Scientist: The target is pyridoxamine 5'-phosphate oxidase from Bdellovibrionota: MTSVPFQNPYDFFSSCFDQAKAAGLPQHDSMVLITATKDARPSGRMVLLKGVVFNQDFRFFTNYESRKAGELIENPRAQLLFYWPHLGRQIRVEGAIEKLSAEDSGAYWNSRGRGSQIGAVASEQSHPLDSYEAMETRVAELTRSFEGQPIPRPERWGGFALKAEYFEFWEDRVNRLHERFTYQREAGKWKIGRLWP

The starting nanobody, numbered sequentially along its chain, is: QVQLVESGGGLVQAGGSLRLSCAASGFTFSDNAMYWYRQAPGKEREWVAAIYPSGSSTRYADSVKGRFTISRDNAKNTVYLQMNSLKPEDTAVYYCNVPRFFSFRLGKDYWGQGTQVTVSA

This is the structural model for those sequences.
Amino acid sequence: MTSVPFQNPYDFFSSCFDQAKAAGLPQHDSMVLITATKDARPSGRMVLLKGVVFNQDFRFFTNYESRKAGELIENPRAQLLFYWPHLGRQIRVEGAIEKLSAEDSGAYWNSRGRGSQIGAVASEQSHPLDSYEAMETRVAELTRSFEGQPIPRPERWGGFALKAEYFEFWEDRVNRLHERFTYQREAGKWKIGRLWP
Amino acid sequence: QVQLVESGGGLVQAGGSLRLSCAASGFTFSDNAMYWYRQAPGKEREWVAAIYPSGSSTRYADSVKGRFTISRDNAKNTVYLQMNSLKPEDTAVYYCNVPRFFSFRLGKDYWGQGTQVTVSA
């Protein structure tokens, strides 16, 4: 009780994220997204965390035709892993995945710069690319074709929300006696615990 | 439309106290962390304090810890900064902030206009 820094894990996460940002860590908003197929084949890759809705979810955006999205649609559970070694800190967030609505994905799409929108329209993430020059040519074509006009969101591009059910906060300590605080969602409340290092 | 309006700044002698307020509108205040920053003449803007949505969880910069207290009143959509034992080094424009990362849908950073705090020797 006396050594638990926060009662709410979203507060705890936000504090840790603020510290990472304040320390100027490059890619402080990068995380590993861990997914699995129905038959439990795991897959992991780096994605950017794009938002946190207090007490609700963690949000990121991707191509819905990518391998990660296919796995999330088939098996809607994931873990997010943040690692900030300069702060001696690791955070795991686990939960159920849902697609964001077209409205929410559209709202975020409209907040992106035009270059990022063009890149998303041109991209066929997780599919073969013929050459870097082919990509540059496609981007130039799209930039010209959309000049002076809004760039519509591709239906294949959108967001996911991870509804957190479990958090683990790991903090480095002397002699490898790391602190590990856990938060487990139970009946609308958070059960707070600790794990051995 | 999101608006943040600071008030309560002024001139005070060293050792004195001031209480800053920031009235917020245009978003769900109770779901968002709120931040105070300050900018002294000729210096970069620096973070001062944070208060997280539950209201009992706070963070402070080392330079103000023990002297400043951040608090919030979710019923009034207002965040406060109680500044005690003020020093000339605390002279700055103080800004209220809600960062875009925790904003809904159309995220961008929102800043107030600032309020001047001047601490005379």

Every structure and binding effect here is computed rather than measured.

Binder Y52, in CDR2, touches target D11, S14 and S15 and hydrogen-bonds to D18. Does the nanobody bind better with Y52->F?

Colleague: No, it is predicted to bind far worse, with no reliable pose. Phenylalanine lacks only the hydroxyl, which suggests that the bond to target D18 matters.

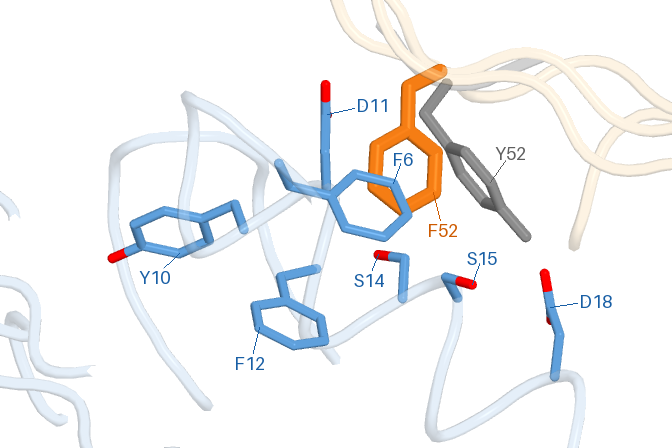
Y52->F laid onto the earlier pose, with the old side chain gray, the new one orange, and target residues including D11, S14, S15 and D18 blue. Each close-up shows one of several predicted models, with close polar atoms joined by dashes; the text counts only contacts that most of the models share.

Scientist: Binder P53 rests against target F54. Would the P53->I variant lose grip?

Colleague: Yes, its predicted grip loosens sharply, and no dependable pose emerges. Proline's rigid ring may hold CDR2 in shape.

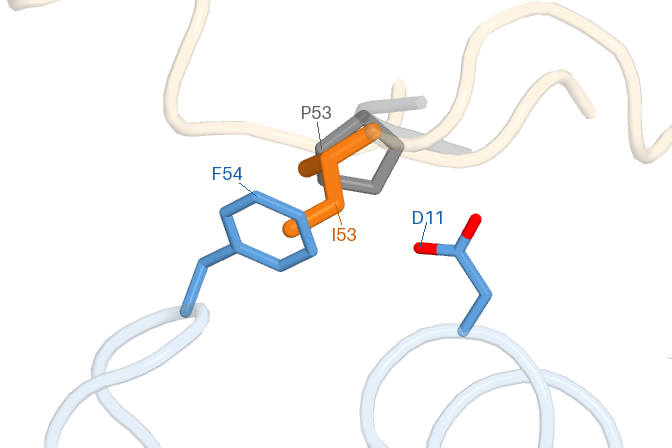
P53->I laid onto the earlier pose, beside target D11 and F54.

Scientist: In CDR3, F102 touches target S14, F17 and V52. What happens with F102->Y?

Colleague: Predicted binding improves, making this the incumbent. The ring still meets target S14 and V52, and the tyrosine hydrogen-bonds to D18 and the S14 backbone. A hydroxyl probably suits this polar edge of a hydrophobic patch.

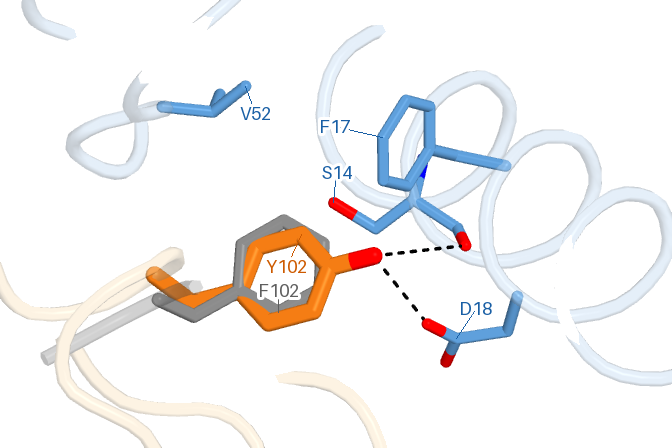
F102->Y with target S14, F17, D18 and V52.

Scientist: Binder F101 lies against target F17, L49, K50, G51 and V52, bonding backbone to backbone with V52. Does F101->V reduce affinity?

Colleague: Yes, predicted affinity decreases. Valine keeps the backbone bond but loses packing against target K50 and V52. It probably fills the patch less well, and new contacts elsewhere in CDR3 don't compensate.

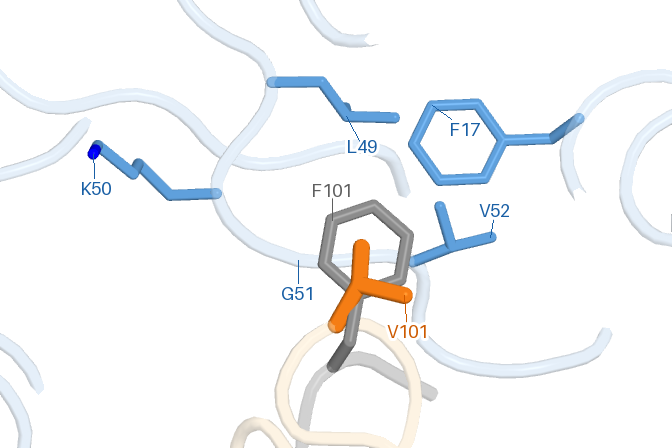
F101->V with target F17, L49, K50, G51 and V52.

Scientist: Binder Y52 now touches target D11, S14, S15 and D18, still hydrogen-bonding to D18. Is binding better with Y52->E?

Colleague: No, the prediction is far worse, without a trustworthy pose. Glutamate removes the ring and would put negative charge near target D11 and D18, which likely repel it.

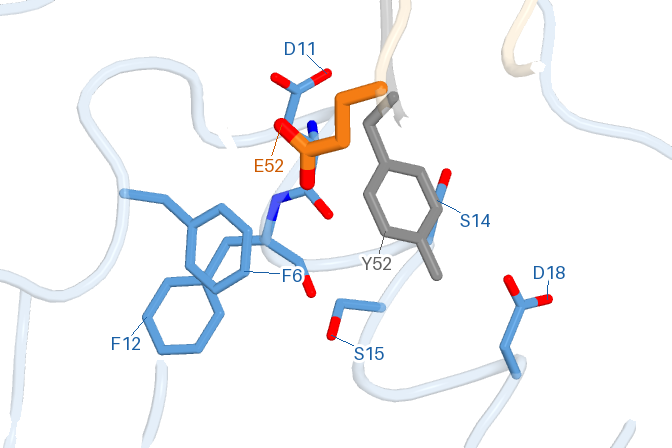
Y52->E laid onto the earlier pose, near target D11, S14, S15 and D18.

Scientist: Binder F104, in CDR3, contacts target R59, F61, L100, D104 and Y108. Would F104->Y loosen the grip?

Colleague: No, the modelled grip stays about the same, so the incumbent stands. Tyrosine retains only the contact with target R59, suggesting that the others contribute little.

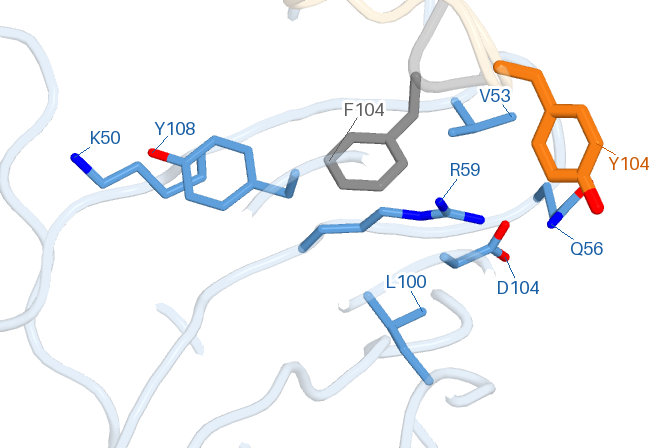
F104->Y with target residues including R59, L100, D104 and Y108.

Scientist: In CDR2, S57 touches target F6 and D11. What happens if we go with S57->N?

Colleague: Predicted binding is roughly unchanged, and serine stays. Asparagine still meets target F6 and hydrogen-bonds to D11, so either small polar side chain seems acceptable.

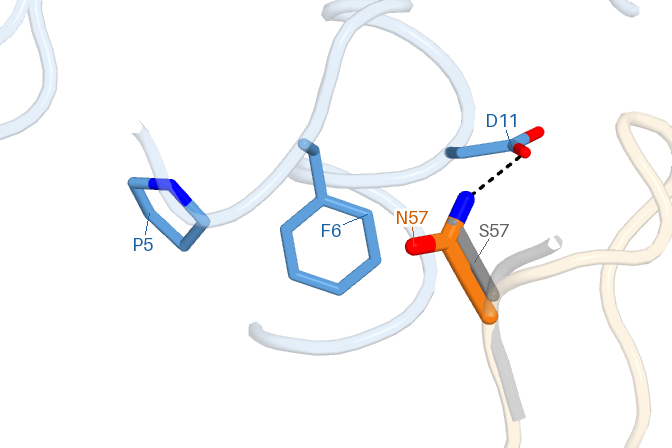
S57->N with target P5, F6 and D11.

Scientist: Binder F101 covers target F17 and L49 through V52. Does F101->G reduce affinity?

Colleague: Yes, predicted affinity drops steeply, and the pose becomes uncertain. Glycine removes the side chain and adds flexibility. Together with valine's result, this suggests the patch needs hydrophobic bulk.

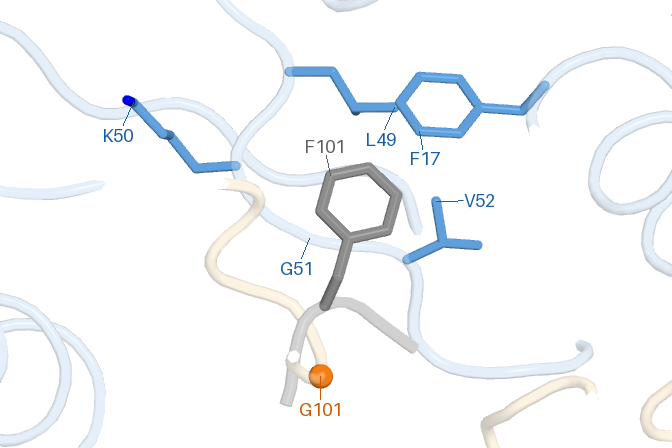
F101->G with target F17 and L49 through V52.

Scientist: G107 in CDR3 only grazes target S111. Does the nanobody bind better with G107->D?

Colleague: No, it is predicted to bind far worse. Aspartate finds no lasting partner and the pose shifts. Despite some new contacts, binder Y52 loses its bond to target D18, and binder F101 leaves target F17. The loop may need glycine's backbone freedom.

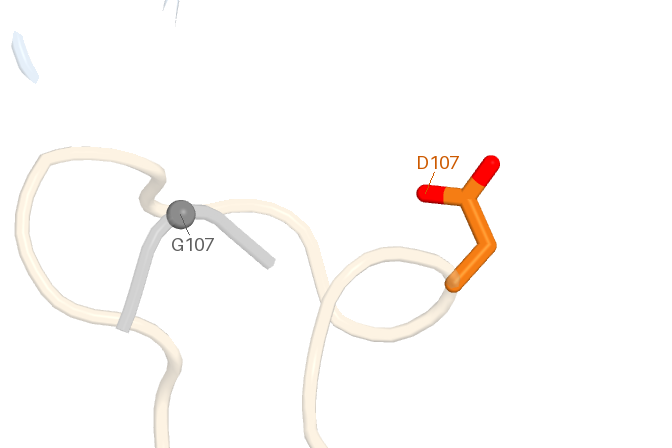
G107->D, with the old binder laid onto the new pose and no target residue close enough to draw.

Scientist: A33 in CDR1 makes no consistent target contact. Would A33->P cost any grip?

Colleague: No, the predicted grip tightens, and this becomes the incumbent. Proline makes no consistent contact either, so contacts don't explain the gain. It may stiffen CDR1 in a useful shape.

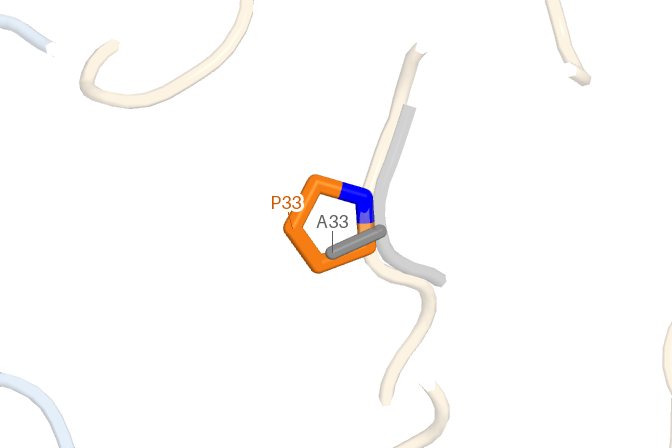
A33->P, with no target residue close enough to draw.

Scientist: With that proline in place, binder F101 still covers target F17 and L49 through V52. What does F101->V do now?

Colleague: Predicted binding gets much weaker. Valine again keeps the backbone bond while losing packing against target K50 and V52. Binder Y52 and Y102 also stop packing against target D18, so the large ring may help seat its neighbours.

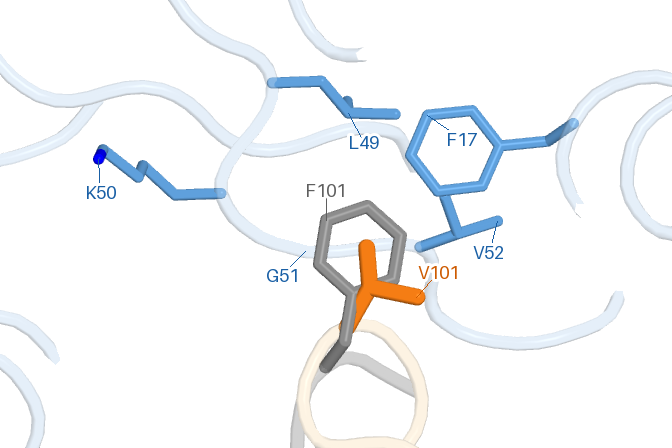
F101->V beside target F17, L49, K50, G51 and V52.

Scientist: Binder Y52 still lies along target D11, S14, S15 and D18, bonding to D18. Does Y52->I reduce affinity?

Colleague: Yes, computed affinity falls greatly. Isoleucine touches only target D11 and F54, and binder S54 and S57 lose their hydrogen bonds to target D11. A new salt bridge from binder R59 to target D18 doesn't rescue it. This helix seems to want both ring and hydroxyl.

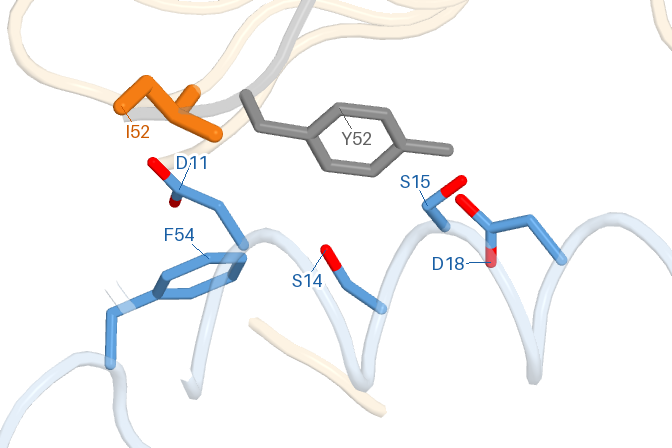
Y52->I with target D11, S14, S15, D18 and F54.

Scientist: S54 in CDR2 hydrogen-bonds to target D11 through both backbone and side chain. Is binding better with S54->N?

Colleague: No, it is predicted to be worse. Asparagine keeps those bonds and adds others to target N8 and N55, so the contacts don't explain the loss. Perhaps stripping water from the larger amide costs more than its bonds repay.

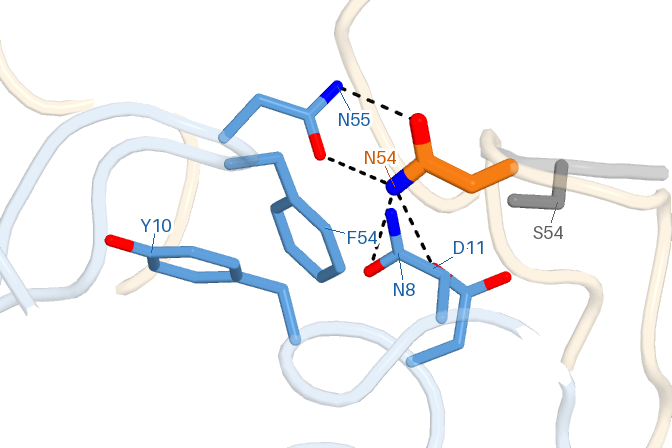
S54->N with target N8, Y10, D11, F54 and N55.

Scientist: The binder's own R59, in CDR2, leans on target S15 and Q19. Would R59->T loosen its hold?

Colleague: No, the modelled hold tightens, giving a new incumbent. Threonine keeps both contacts and hydrogen-bonds to target S15. Binder Y52 gains a bond to that serine's backbone, while binder P33 meets target F54 and framework W47 meets target A22. The shorter side chain may let the surfaces settle together, although binder Y52 loses packing against target D18 and binder S54 loses its backbone bond to target D11.

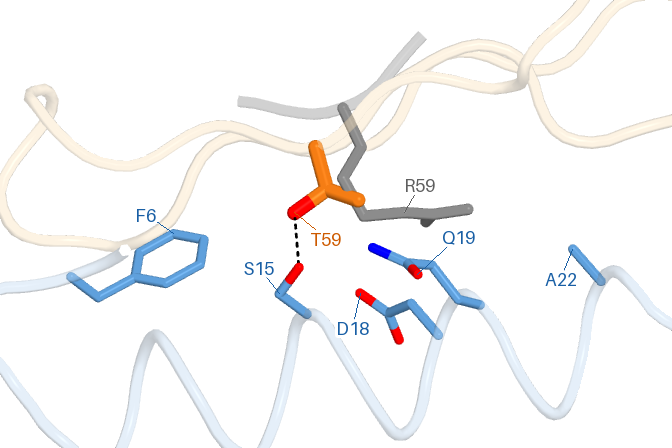
R59->T with target F6, S15, D18, Q19 and A22.

Scientist: Binder P33 now rests against target F54. What happens with P33->I?

Colleague: Predicted binding gets far weaker. Isoleucine merely brushes target S14, and binder Y52 loses its contact with target F54 and its bond to the S15 backbone. Since proline also beats alanine, its backbone constraint probably matters more than bulk.

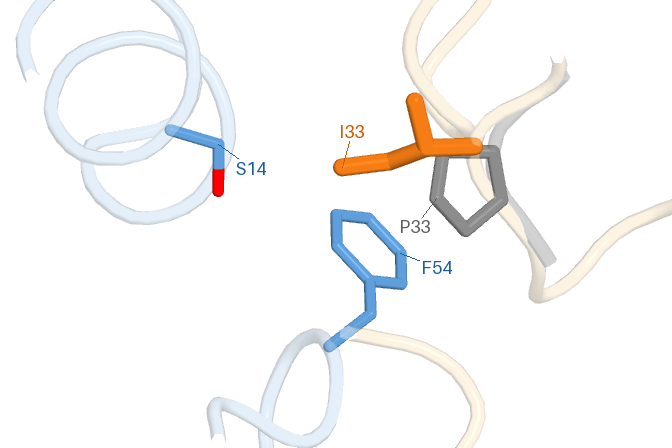
P33->I with target S14 and F54.

Scientist: Binder F104 currently touches target R59, F61, D104 and Y108. Does F104->Q reduce affinity?

Colleague: No, predicted affinity seems steady, and the incumbent stays. Glutamine hydrogen-bonds to the backbone of target K50 and touches target V53 and R59. As with tyrosine, a different set of contacts apparently serves about equally well.

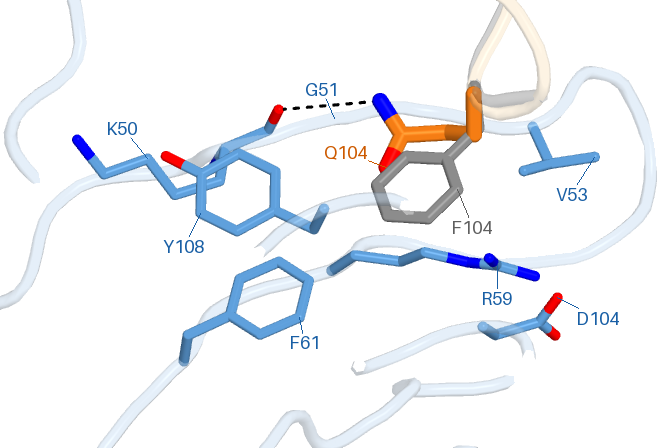
F104->Q with target residues including K50, V53, R59, F61 and Y108.

Scientist: Which design is best overall?

Colleague: The one carrying A33->P + R59->T + F102->Y, predicted to bind far better than the start, with a confidently modelled interface: QVQLVESGGGLVQAGGSLRLSCAASGFTFSDNPMYWYRQAPGKEREWVAAIYPSGSSTTYADSVKGRFTISRDNAKNTVYLQMNSLKPEDTAVYYCNVPRFYSFRLGKDYWGQGTQVTVSA

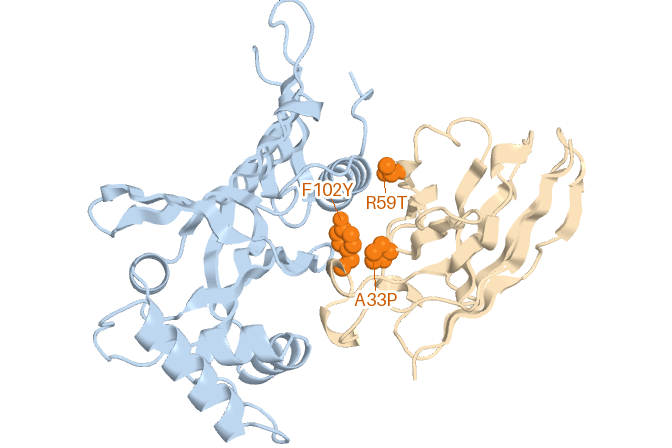
The whole final complex, target pale blue and binder pale orange, with the changed side chains P33, T59 and Y102 as orange spheres.

Scientist: What does this target want from a binder?

Colleague: The predictions favor tyrosines at binder 52 and 102, laying their rings against the target helix and hydrogen-bonding to its D18, as the untested binder Y35 also does. They favor a large hydrophobic ring at binder 101, covering target F17 and L49 through V52.

Around that core, they favor binder prolines at 33 and 53 beside target F54, threonine over arginine at 59, and glycine at 107. Binder 57 accepts serine or asparagine, and 104 accepts phenylalanine, tyrosine or glutamine.

They argue against shrinking binder F101, removing the ring or hydroxyl of Y52, putting an acid at 52 or 107, replacing either proline with isoleucine, or enlarging S54 to asparagine, despite the extra hydrogen bonds it brings.